# A nanobody against a secreted Streptomyces protein

The starting design was a nanobody modelled against a secreted protein from Streptomyces, lying across a helix and a neighbouring loop.

Target sequence: MALAATASLTLGAAPATPTVTPTAQLTATLVATAKYRDHRLAVAAGYVPDRYCVVNPGEGGGALGYPHFNHAYDGSTDPRKPTALLYEGDGAGHWKLAGLEWMVVDRDGRMDTDDDRPSLFGQPFRGPLPARYAGQKVHYSLHLWLWKRNPSGRFEPFNPKVVCRPGTTRPRPAVPAAPVAPAAPVAPATPAAPAAPPAAAAP

Starting nanobody: QLQLVESGGGLVQAGGSMRLSCAASGSIINYLMGWHRQAPGKQRELVAAIFSGGSYQDDSVKGRFTISRDNTKNTVYLQMNSLKVEDTAVYYCARISPWSDDDPDYWGQGTQVTVSS

In silico complex, binder last:
């Protein structure tokens, strides 16, 4: 049987795929998302506004704005297909595109593993991150501030130039009222010797 | 006001090549620079873009058109090879600021490219 022609087909190396650089990825993202500065086009593309403006829950300040999720792009690591667009809103129907987010659900749902961490733009995703609200899974995320400069860094999650107006953030769950003036945590005496047994000294 | 002036258009036979230039009256550094085209009866469409050394080409021109820039001359180029009749359009240069809410988009007046069979 003649085998010579088919062997070259099977032995040929695949053409080298050009390495996509981080700057080429950023350009692709800018091109793909520039149209979403018109908020109507984002909604038409399937990006759904969240009810709440998201502030940094920590002490660092800043905000994400209003995430607009497109669930057709859940798990996307495509620079042209962010999972969410991050908007500032003025409460009068005017929206300004500020940032972008990609989210990938953690495969095993555990906070103590990170064996499936993706990357994009040469940047590893942050995570695993816990759920912030009911229905959100443990996830990895990447933030990219292309449409409003983030002085804390292009990939930092929260942007100090983004402000959530009062009354627009997610309400915290009600916390049961603390017992009326709990016995103040006893500041430990700072004795020269070990303290008296804690159980006997406990309020 | 920023001005963008396109040049280099004209008549060319199919299979030929042409280079467009877009001279800006101010800096193009840190801006998304793009070439768009509008054929008769069609909407304007993005053809190629360049930002921070990375480039994009629309699938209809990939492998045939190359965008480049010279930051010292504030000039963006579109090298168009293997031209087809369907590339006939007015070609517009644009500058888009990704990082300034108050910095408007700027457009040139356009240059005609006509590809004859």
């Amino acid at each position: 049987m003649a085998l010579a022609a088919t062997a070259s087909l099977t032995l040929g190396a695949a053409p080298a795929t050009p390495t996509v650089t981080p700057t080429a990825q950023l350009t692709a993202t800018l091109v793909a998302t520039a149209k979403y500065r018109d908020h109507r086009l984002a909604v038409a593309a399937g990006y759904v506004p969240d009810r709440y403006c998201v502030v940094n829950p920590g002490e660092g300040g800043g905000a994400l704005g209003y995430p607009h999720f497109n669930h057709a792009y859940d798990g996307s690591t495509d620079p042209r297909k962010p999972t969410a667009l991050l908007y500032e809103g003025d409460g009068a129907g005017h929206w300004k595109l500020a940032g972008l987010e990609w989210m990938v659900v953690d495969r095993d749902g555990r906070m103590d593993t990170d064996d499936d961490r993706p990357s994009l733009f040469g940047q590893p995703f942050r995570g695993p991150l816990p759920a912030r609200y009911a229905g959100q899974k443990v996830h990895y995320s990447l933030h990219l501030w292309l449409w409003k400069r983030n002085p804390s860094g292009r990939f930092e999650p929260f942007n100090p130039k983004v402000v959530c107006r009062p009354g627009t953030t997610r309400p915290r769950p009600a916390v049961p009222a603390a017992p009326v003036a709990p016995a103040a945590p006893v500041a430990p005496a700072t004795p020269a010797a070990p303290a008296a047994p804690p159980a006997a000294a406990a309020p | 006001q920023l001005q963008l002036v396109e040049s280099g258009g004209g008549l060319v036979q199919a299979g030929g090549s042409m280079r467009l230039s877009c001279a800006a009256s101010g800096s193009i550094i840190n801006y998304l620079m793009g070439w768009h085209r509008q054929a008769p009866g069609k909407q304007r469409e993005l053809v190629a873009a360049i930002f921070s050394g990375g480039s994009y080409q629309d699938d209809s021109v990939k492998g045939r058109f190359t965008i480049s820039r010279d930051n010292t001359k504030n000039t963006v180029y579109l090298q168009m090879n293997s031209l087809k009749v369907e590339d006939t359009a007015v070609y517009y240069c644009a500058r888009i600021s990704p990082w300034s809410d108050d910095d408007p988009d700027y457009w040139g007046q356009g240059t005609q490219v006509t590809v004859s069979s």

Residues are numbered sequentially along each chain, not by an antibody scheme. On the helix, binder L32, F51 and P98 gathered around target L30, while binder L46 and Y56 rested against target V31. The backbones of binder F51 and G54 hydrogen-bonded to target T27, and binder D105 formed a salt bridge with target R37. Binder W99, in CDR3, reached the target loop at L146 and R154.

Nothing was measured: all structures and outcomes here were computed predictions.

## 1. D103->Y

Binder D103, in CDR3, had no lasting contact with the target. With tyrosine in its place, the binder was predicted to fall far behind the starting design. No reliable pose emerged, and the original contacts did not explain the loss.

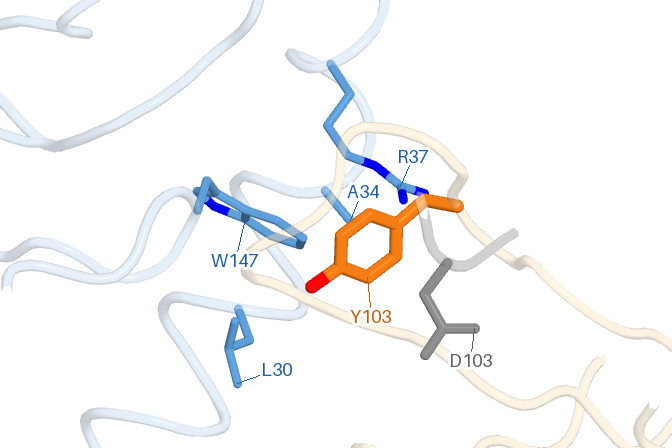
D103->Y overlaid on the earlier pose, with the old side chain gray, the new one orange and target L30, A34, R37 and W147 blue. Throughout, dashed lines are the polar contacts of just the one model drawn; the text goes by what most predictions agree on, which may be fewer bonds.

## 2. F51->H/Q57->Y

In CDR2, binder F51 lay against target T27 and L30, whereas binder Q57 had no steady partner. With both changes, predicted affinity decreased relative to the running best. The variant could not be placed with confidence. A more polar ring may have suited the target leucine poorly, although neither change was tested alone.

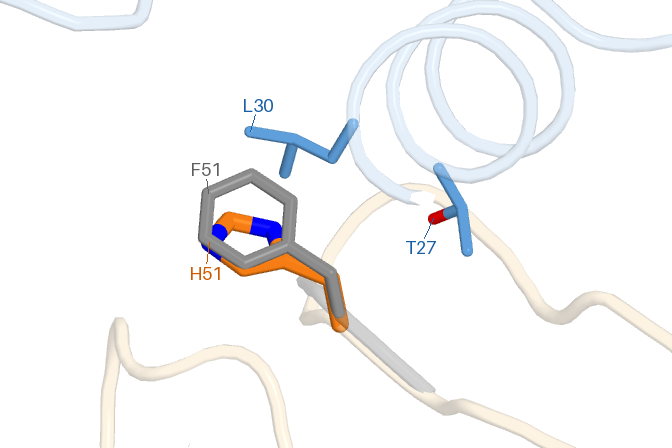
F51->H overlaid on the earlier pose, beside target T27 and L30.

## 3. F51->H/S97->G/W99->R

The same histidine was combined with changes at binder S97, which grazed target W147, and binder W99, which leaned on target L146 and R154. Introduced together, they were a large setback for predicted binding. No dependable pose was found. Arginine would bring positive charge near target R154, and glycine might loosen CDR3.

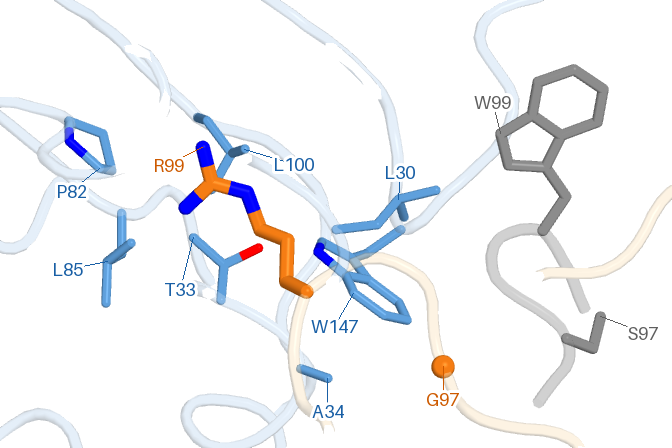
W99->R and S97->G overlaid on the earlier pose, with target L30, T33, A34 and W147.

## 4. F51->W/P98->W/W99->V

This variant enlarged binder F51 and P98, both touching target L30, and shrank binder W99 beside target L146 and R154. Its computed effect was to reduce binding sharply. The pose was uncertain, leaving crowding at the helix and lost coverage of the loop as possible causes.

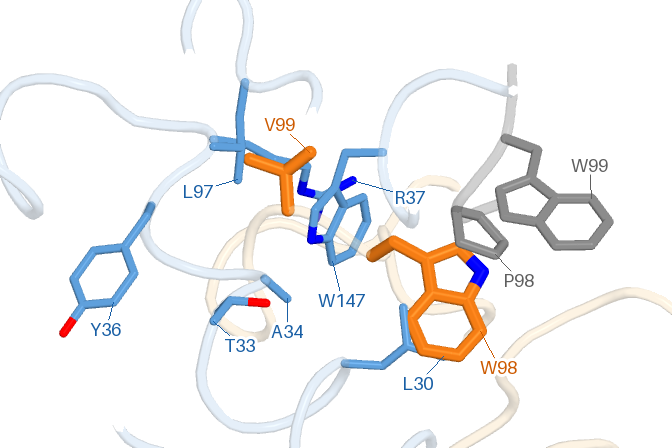
P98->W and W99->V overlaid on the earlier pose, with target L30, Y36, R37 and W147.

## 5. G54->Y

Binder G54, in CDR2, held target T27 through a backbone hydrogen bond. With tyrosine there, the binder was expected to track the running best closely, so the starting design stayed.

The ring met target A24, T27, A28 and V31 in a shifted pose, and binder Q43 gained a hydrogen bond to target R40. However, the backbone bonds to target T27 disappeared, and binder L46 and Y56 left target V31. Gains and losses apparently cancelled.

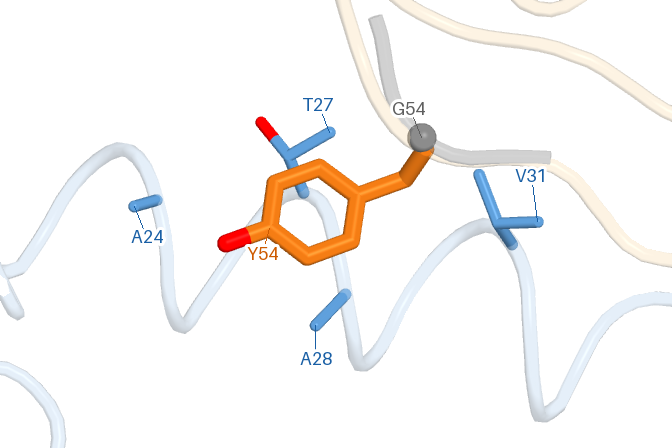
G54->Y with target A24, T27, A28 and V31, the old binder overlaid on the new pose.

## 6. P98->F

Binder P98, in CDR3, sat against target L30. With phenylalanine substituted, predicted affinity increased greatly, and this variant became the running best.

The ring touched both L30 and W147 of the target. As the pose shifted, binder L32 also reached target W147, binder Q43 bonded to target R40, and binder L46 moved from target V31 to A34. Joining helix and loop in one hydrophobic cluster probably outweighed the loss of the backbone bonds to target T27.

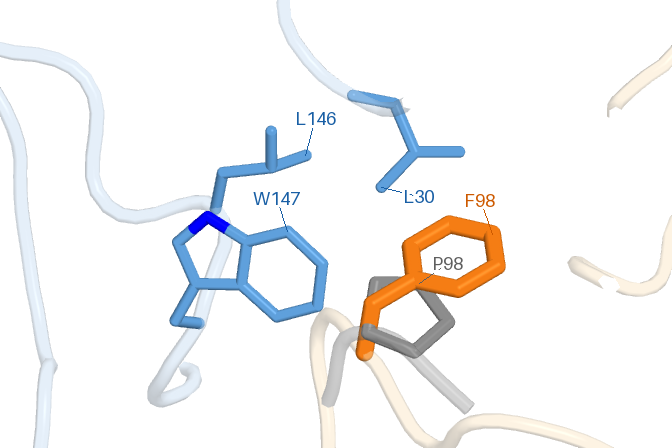
P98->F with target L30, L146 and W147.

## 7. S55->T/S97->A

Binder S55, in CDR2, brushed target V31, and binder S97 brushed target R37 and W147. Introduced into the running best, the pair improved predicted binding and was carried forward.

Binder T55 still only skimmed target V31, as binder A97 did target W147, so the contacts explained little. Alanine may have been easier to bury than a serine hydroxyl, but either change could have been responsible.

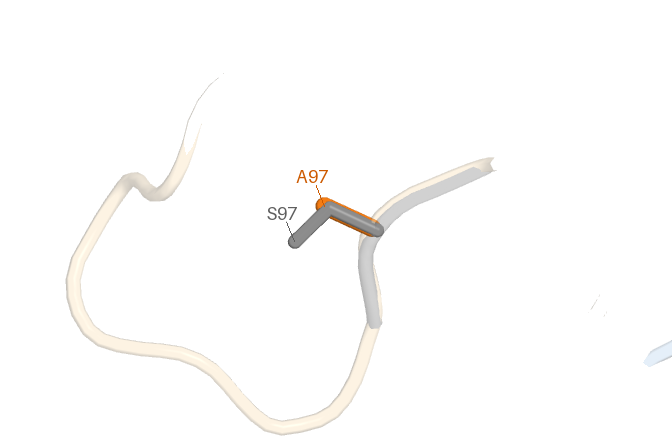
S97->A, with no target residue near enough to draw.

## 8. A97->G/F98->P/W99->R

Binder A97 lay at the edge of target W147, and binder F98 spanned target L30 and W147. Binder W99 touched target L146 and R154, with a main-chain hydrogen bond to the former. What the variant did to modelled binding was to weaken it severely.

It yielded no trustworthy pose. Restoring proline undid an earlier large gain, and glycine and arginine may have added to the cost.

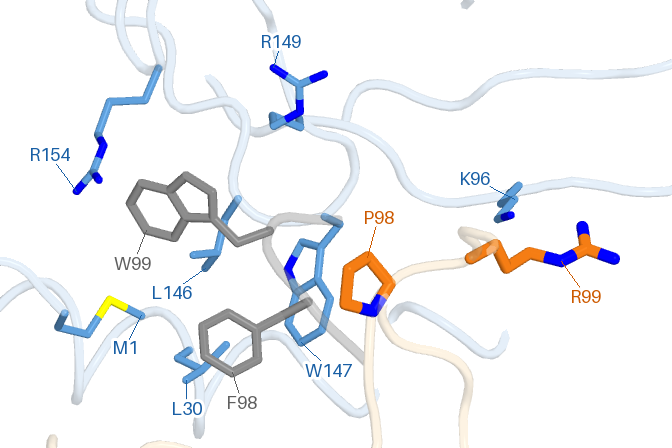
W99->R and F98->P overlaid on the earlier pose, with target L30, L146, W147 and R154.

## 9. A97->F/W99->G/D101->G

Binder A97 and W99, both at the target loop, were changed along with binder D101, which formed salt bridges with target R149 and K161. With these changes included, the binder was predicted to underperform the running best by a wide margin.

Its placement was unresolved. Removing both the indole and the carboxylate plausibly stripped away much of the hold on the loop.

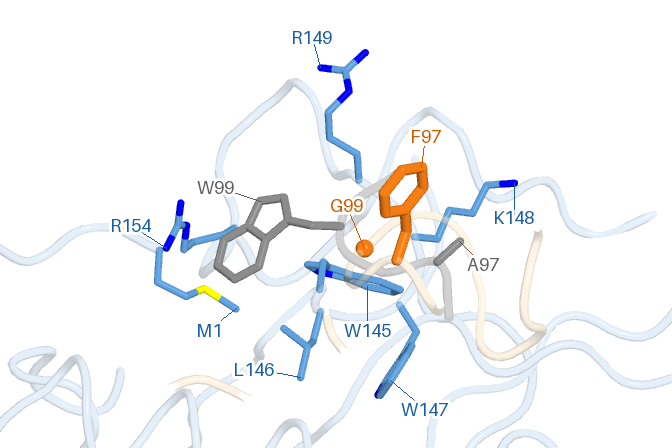
W99->G and A97->F overlaid on the earlier pose, with target L146, W147, R149 and R154.

## 10. F98->P/W99->Y

This variant replaced binder F98, against target L30 and W147, and binder W99, against target L146 and R154. Computed affinity dropped steeply relative to the running best.

In a shifted pose, proline reached only target L30. Tyrosine kept the main-chain bond to target L146 but traded target R154 for R149. Binder S100 and D101 lost their bonds to target R149, and binder D102 its salt bridge to target K96. The original aromatic pair likely positioned the residues that followed it in CDR3.

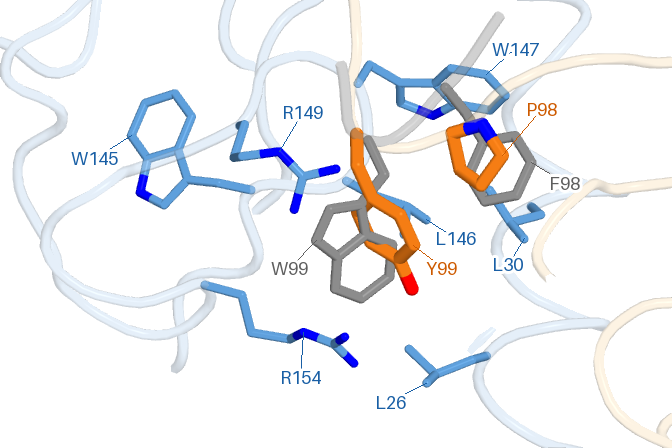
W99->Y and F98->P with target L30, L146, W147, R149 and R154.

## 11. D103->Y

Binder D103 still lacked a steady target partner. Introduced into this later binder, tyrosine was again a major setback for predicted binding. No convincing pose was available to show why.

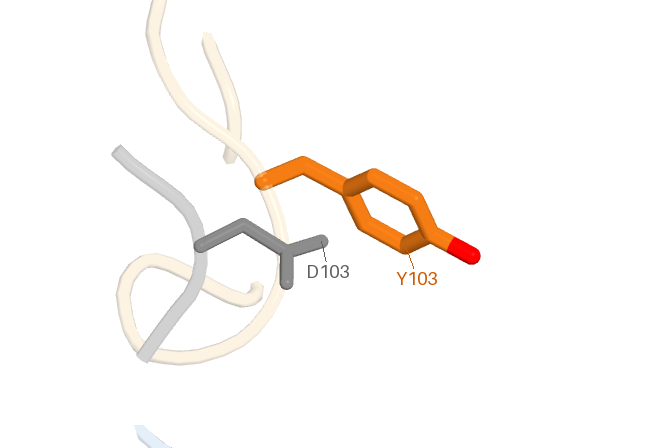
D103->Y, with no target residue close enough to appear.

## 12. F51->Y/D102->V/D105->N

Binder F51 contacted target T27 and L30. Binder D102 paired with target K96 and K148, though near the like-charged target E88, and binder D105 paired with target R37. The variant's predicted effect was to reduce binding greatly.

The pose could not be established. Neutralizing acids that faced basic residues was a likely cause, though the added hydroxyl at binder position 51 may also have mattered.

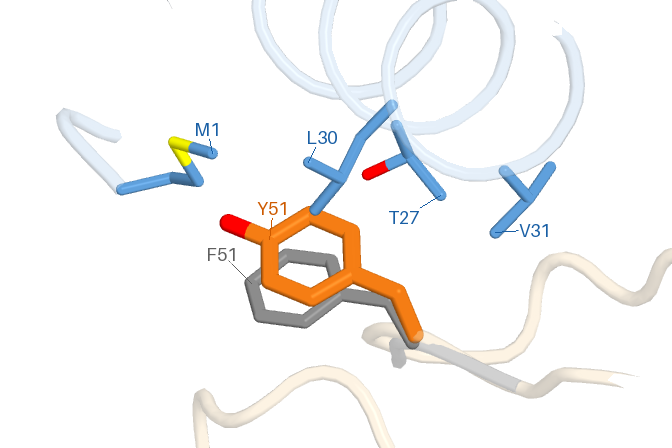
F51->Y overlaid on the earlier pose, with target T27, L30 and V31.

## 13. G54->A/D103->Y/P104->R

Binder G54 only grazed target T27 and V31, and binder D103 and P104 made no lasting contact. With all three changes included, the binder was predicted to outbind the running best, and it took that place.

In a shifted pose, binder A54 met target V31. Binder Y103 lay against target K96, L97 and K148, hydrogen-bonding to target E88 and the backbone of target L97. Binder W99 moved its packing from target L146 to W145 and R149 and added a main-chain bond to target W147, while binder D102 lost its bridge to target K96.

Because the tyrosine alone had twice fared badly, its fit presumably depended on a companion change. Binder R104 found no steady partner, but removing proline may have let CDR3 rearrange.

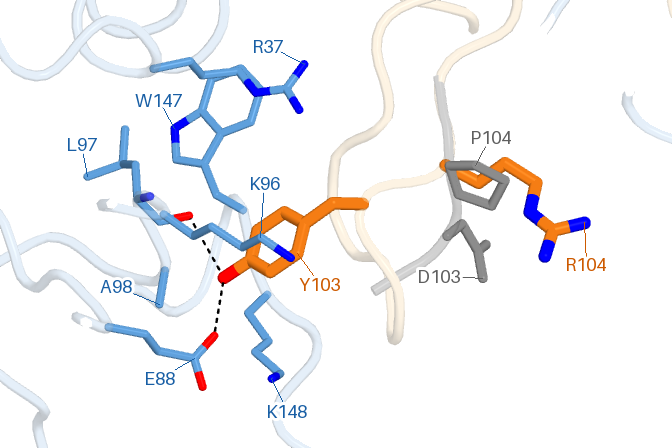
D103->Y and P104->R with target E88, K96, L97 and K148, the old binder overlaid on the new pose.

## 14. F51->I/I96->W/D101->Q

Binder F51 rested on target T27 and L30, binder I96 leaned on target R37, and binder D101 paired with target R149. For this variant, predicted affinity fell far below that of the running best.

No pose was credible. The lost ring, the lost salt bridge and the extra bulk beside target R37 could each have contributed.

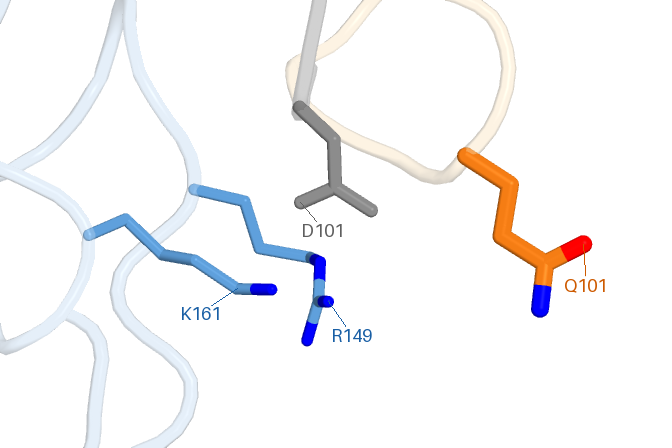
D101->Q overlaid on the earlier pose, with target R149 and K161.

## 15. I96->F/S100->Q

Binder I96 lay along target R37, and binder S100 made main-chain hydrogen bonds with target W147 and R149. Together the changes were a heavy setback for modelled binding.

Phenylalanine scarcely reached target R37, and glutamine held no steady contact. Despite some new contacts nearby, binder W99 lost its bond to target W147 and binder Y103 its bond to target E88. The larger side chains may have kept CDR3 from seating closely.

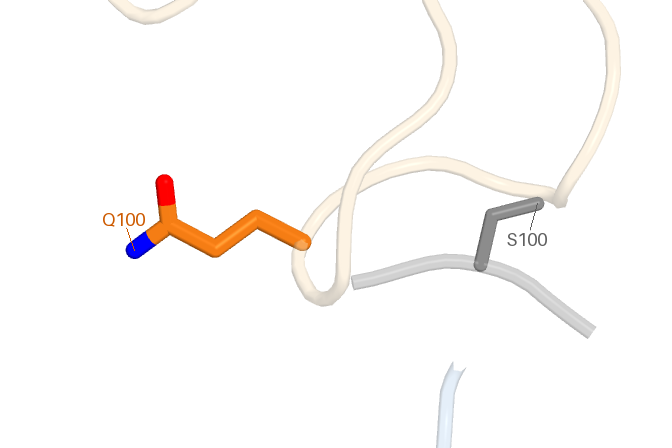
S100->Q, the old binder overlaid on the new pose, with no target residue near enough to draw.

## 16. Y56->L/W99->Q

Binder Y56 covered target V31 and K35. Binder W99 touched target W145, R149 and R154 and bonded to the backbone of target L146 and W147. What this variant did to expected binding was to lower it sharply.

Glutamine still hydrogen-bonded to the loop but missed target W145 and R154, and leucine only brushed target T27, A28 and R80. The shifted pose separated binder L32 from target W147 and binder Q43 from target R40. Hydrogen bonds apparently could not make up for the lost aromatic surfaces.

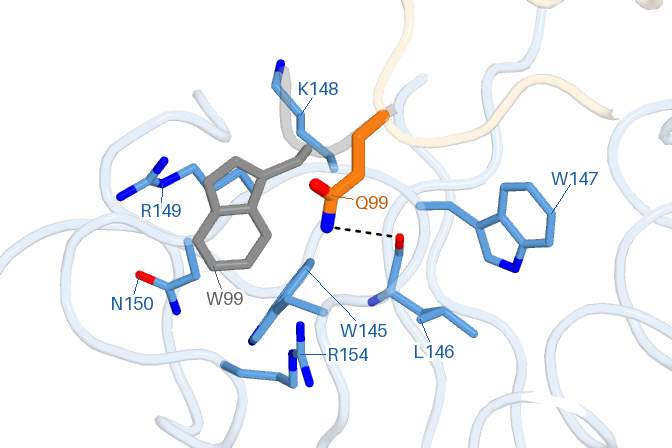
W99->Q with target W145, L146, W147, R149 and R154.

## What this target wants from a binder

The best design was variant 13, carrying G54->A/S55->T/S97->A/P98->F/D103->Y/P104->R. Its interface was confidently modelled, and its predicted binding far exceeded that of the start.

Final nanobody: QLQLVESGGGLVQAGGSMRLSCAASGSIINYLMGWHRQAPGKQRELVAAIFSGATYQDDSVKGRFTISRDNTKNTVYLQMNSLKVEDTAVYYCARIAFWSDDYRDYWGQGTQVTVSS

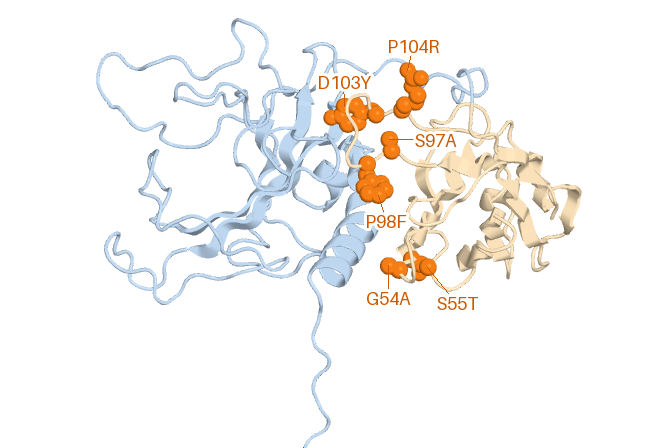
The final complex, with the target pale blue, the binder pale orange and the side chains that differ from the start as orange spheres.

The predictions favored a hydrophobic core around target L30 and W147. Phenylalanine at binder position 98 was the only gain traced to a single change, and binder L32 and F51 completed the cluster. Binder A54 and Y56 covered target V31.

Along the target loop, they favored tryptophan at binder position 99 and a small serine at 100, both pairing with the target backbone. Around this core, binder D101 and D105 supplied negative charge for target R149 and R37, and framework Q43 of the binder offered a hydrogen bond to target R40. Binder Y103 was favored only in company with A54 and R104.

The predictions argued against restoring proline at binder position 98, replacing binder F51 or W99, enlarging binder I96, or neutralizing the salt-bridging acids. Apart from the proline, these warnings rested on combined changes, so the cost of each remained uncertain.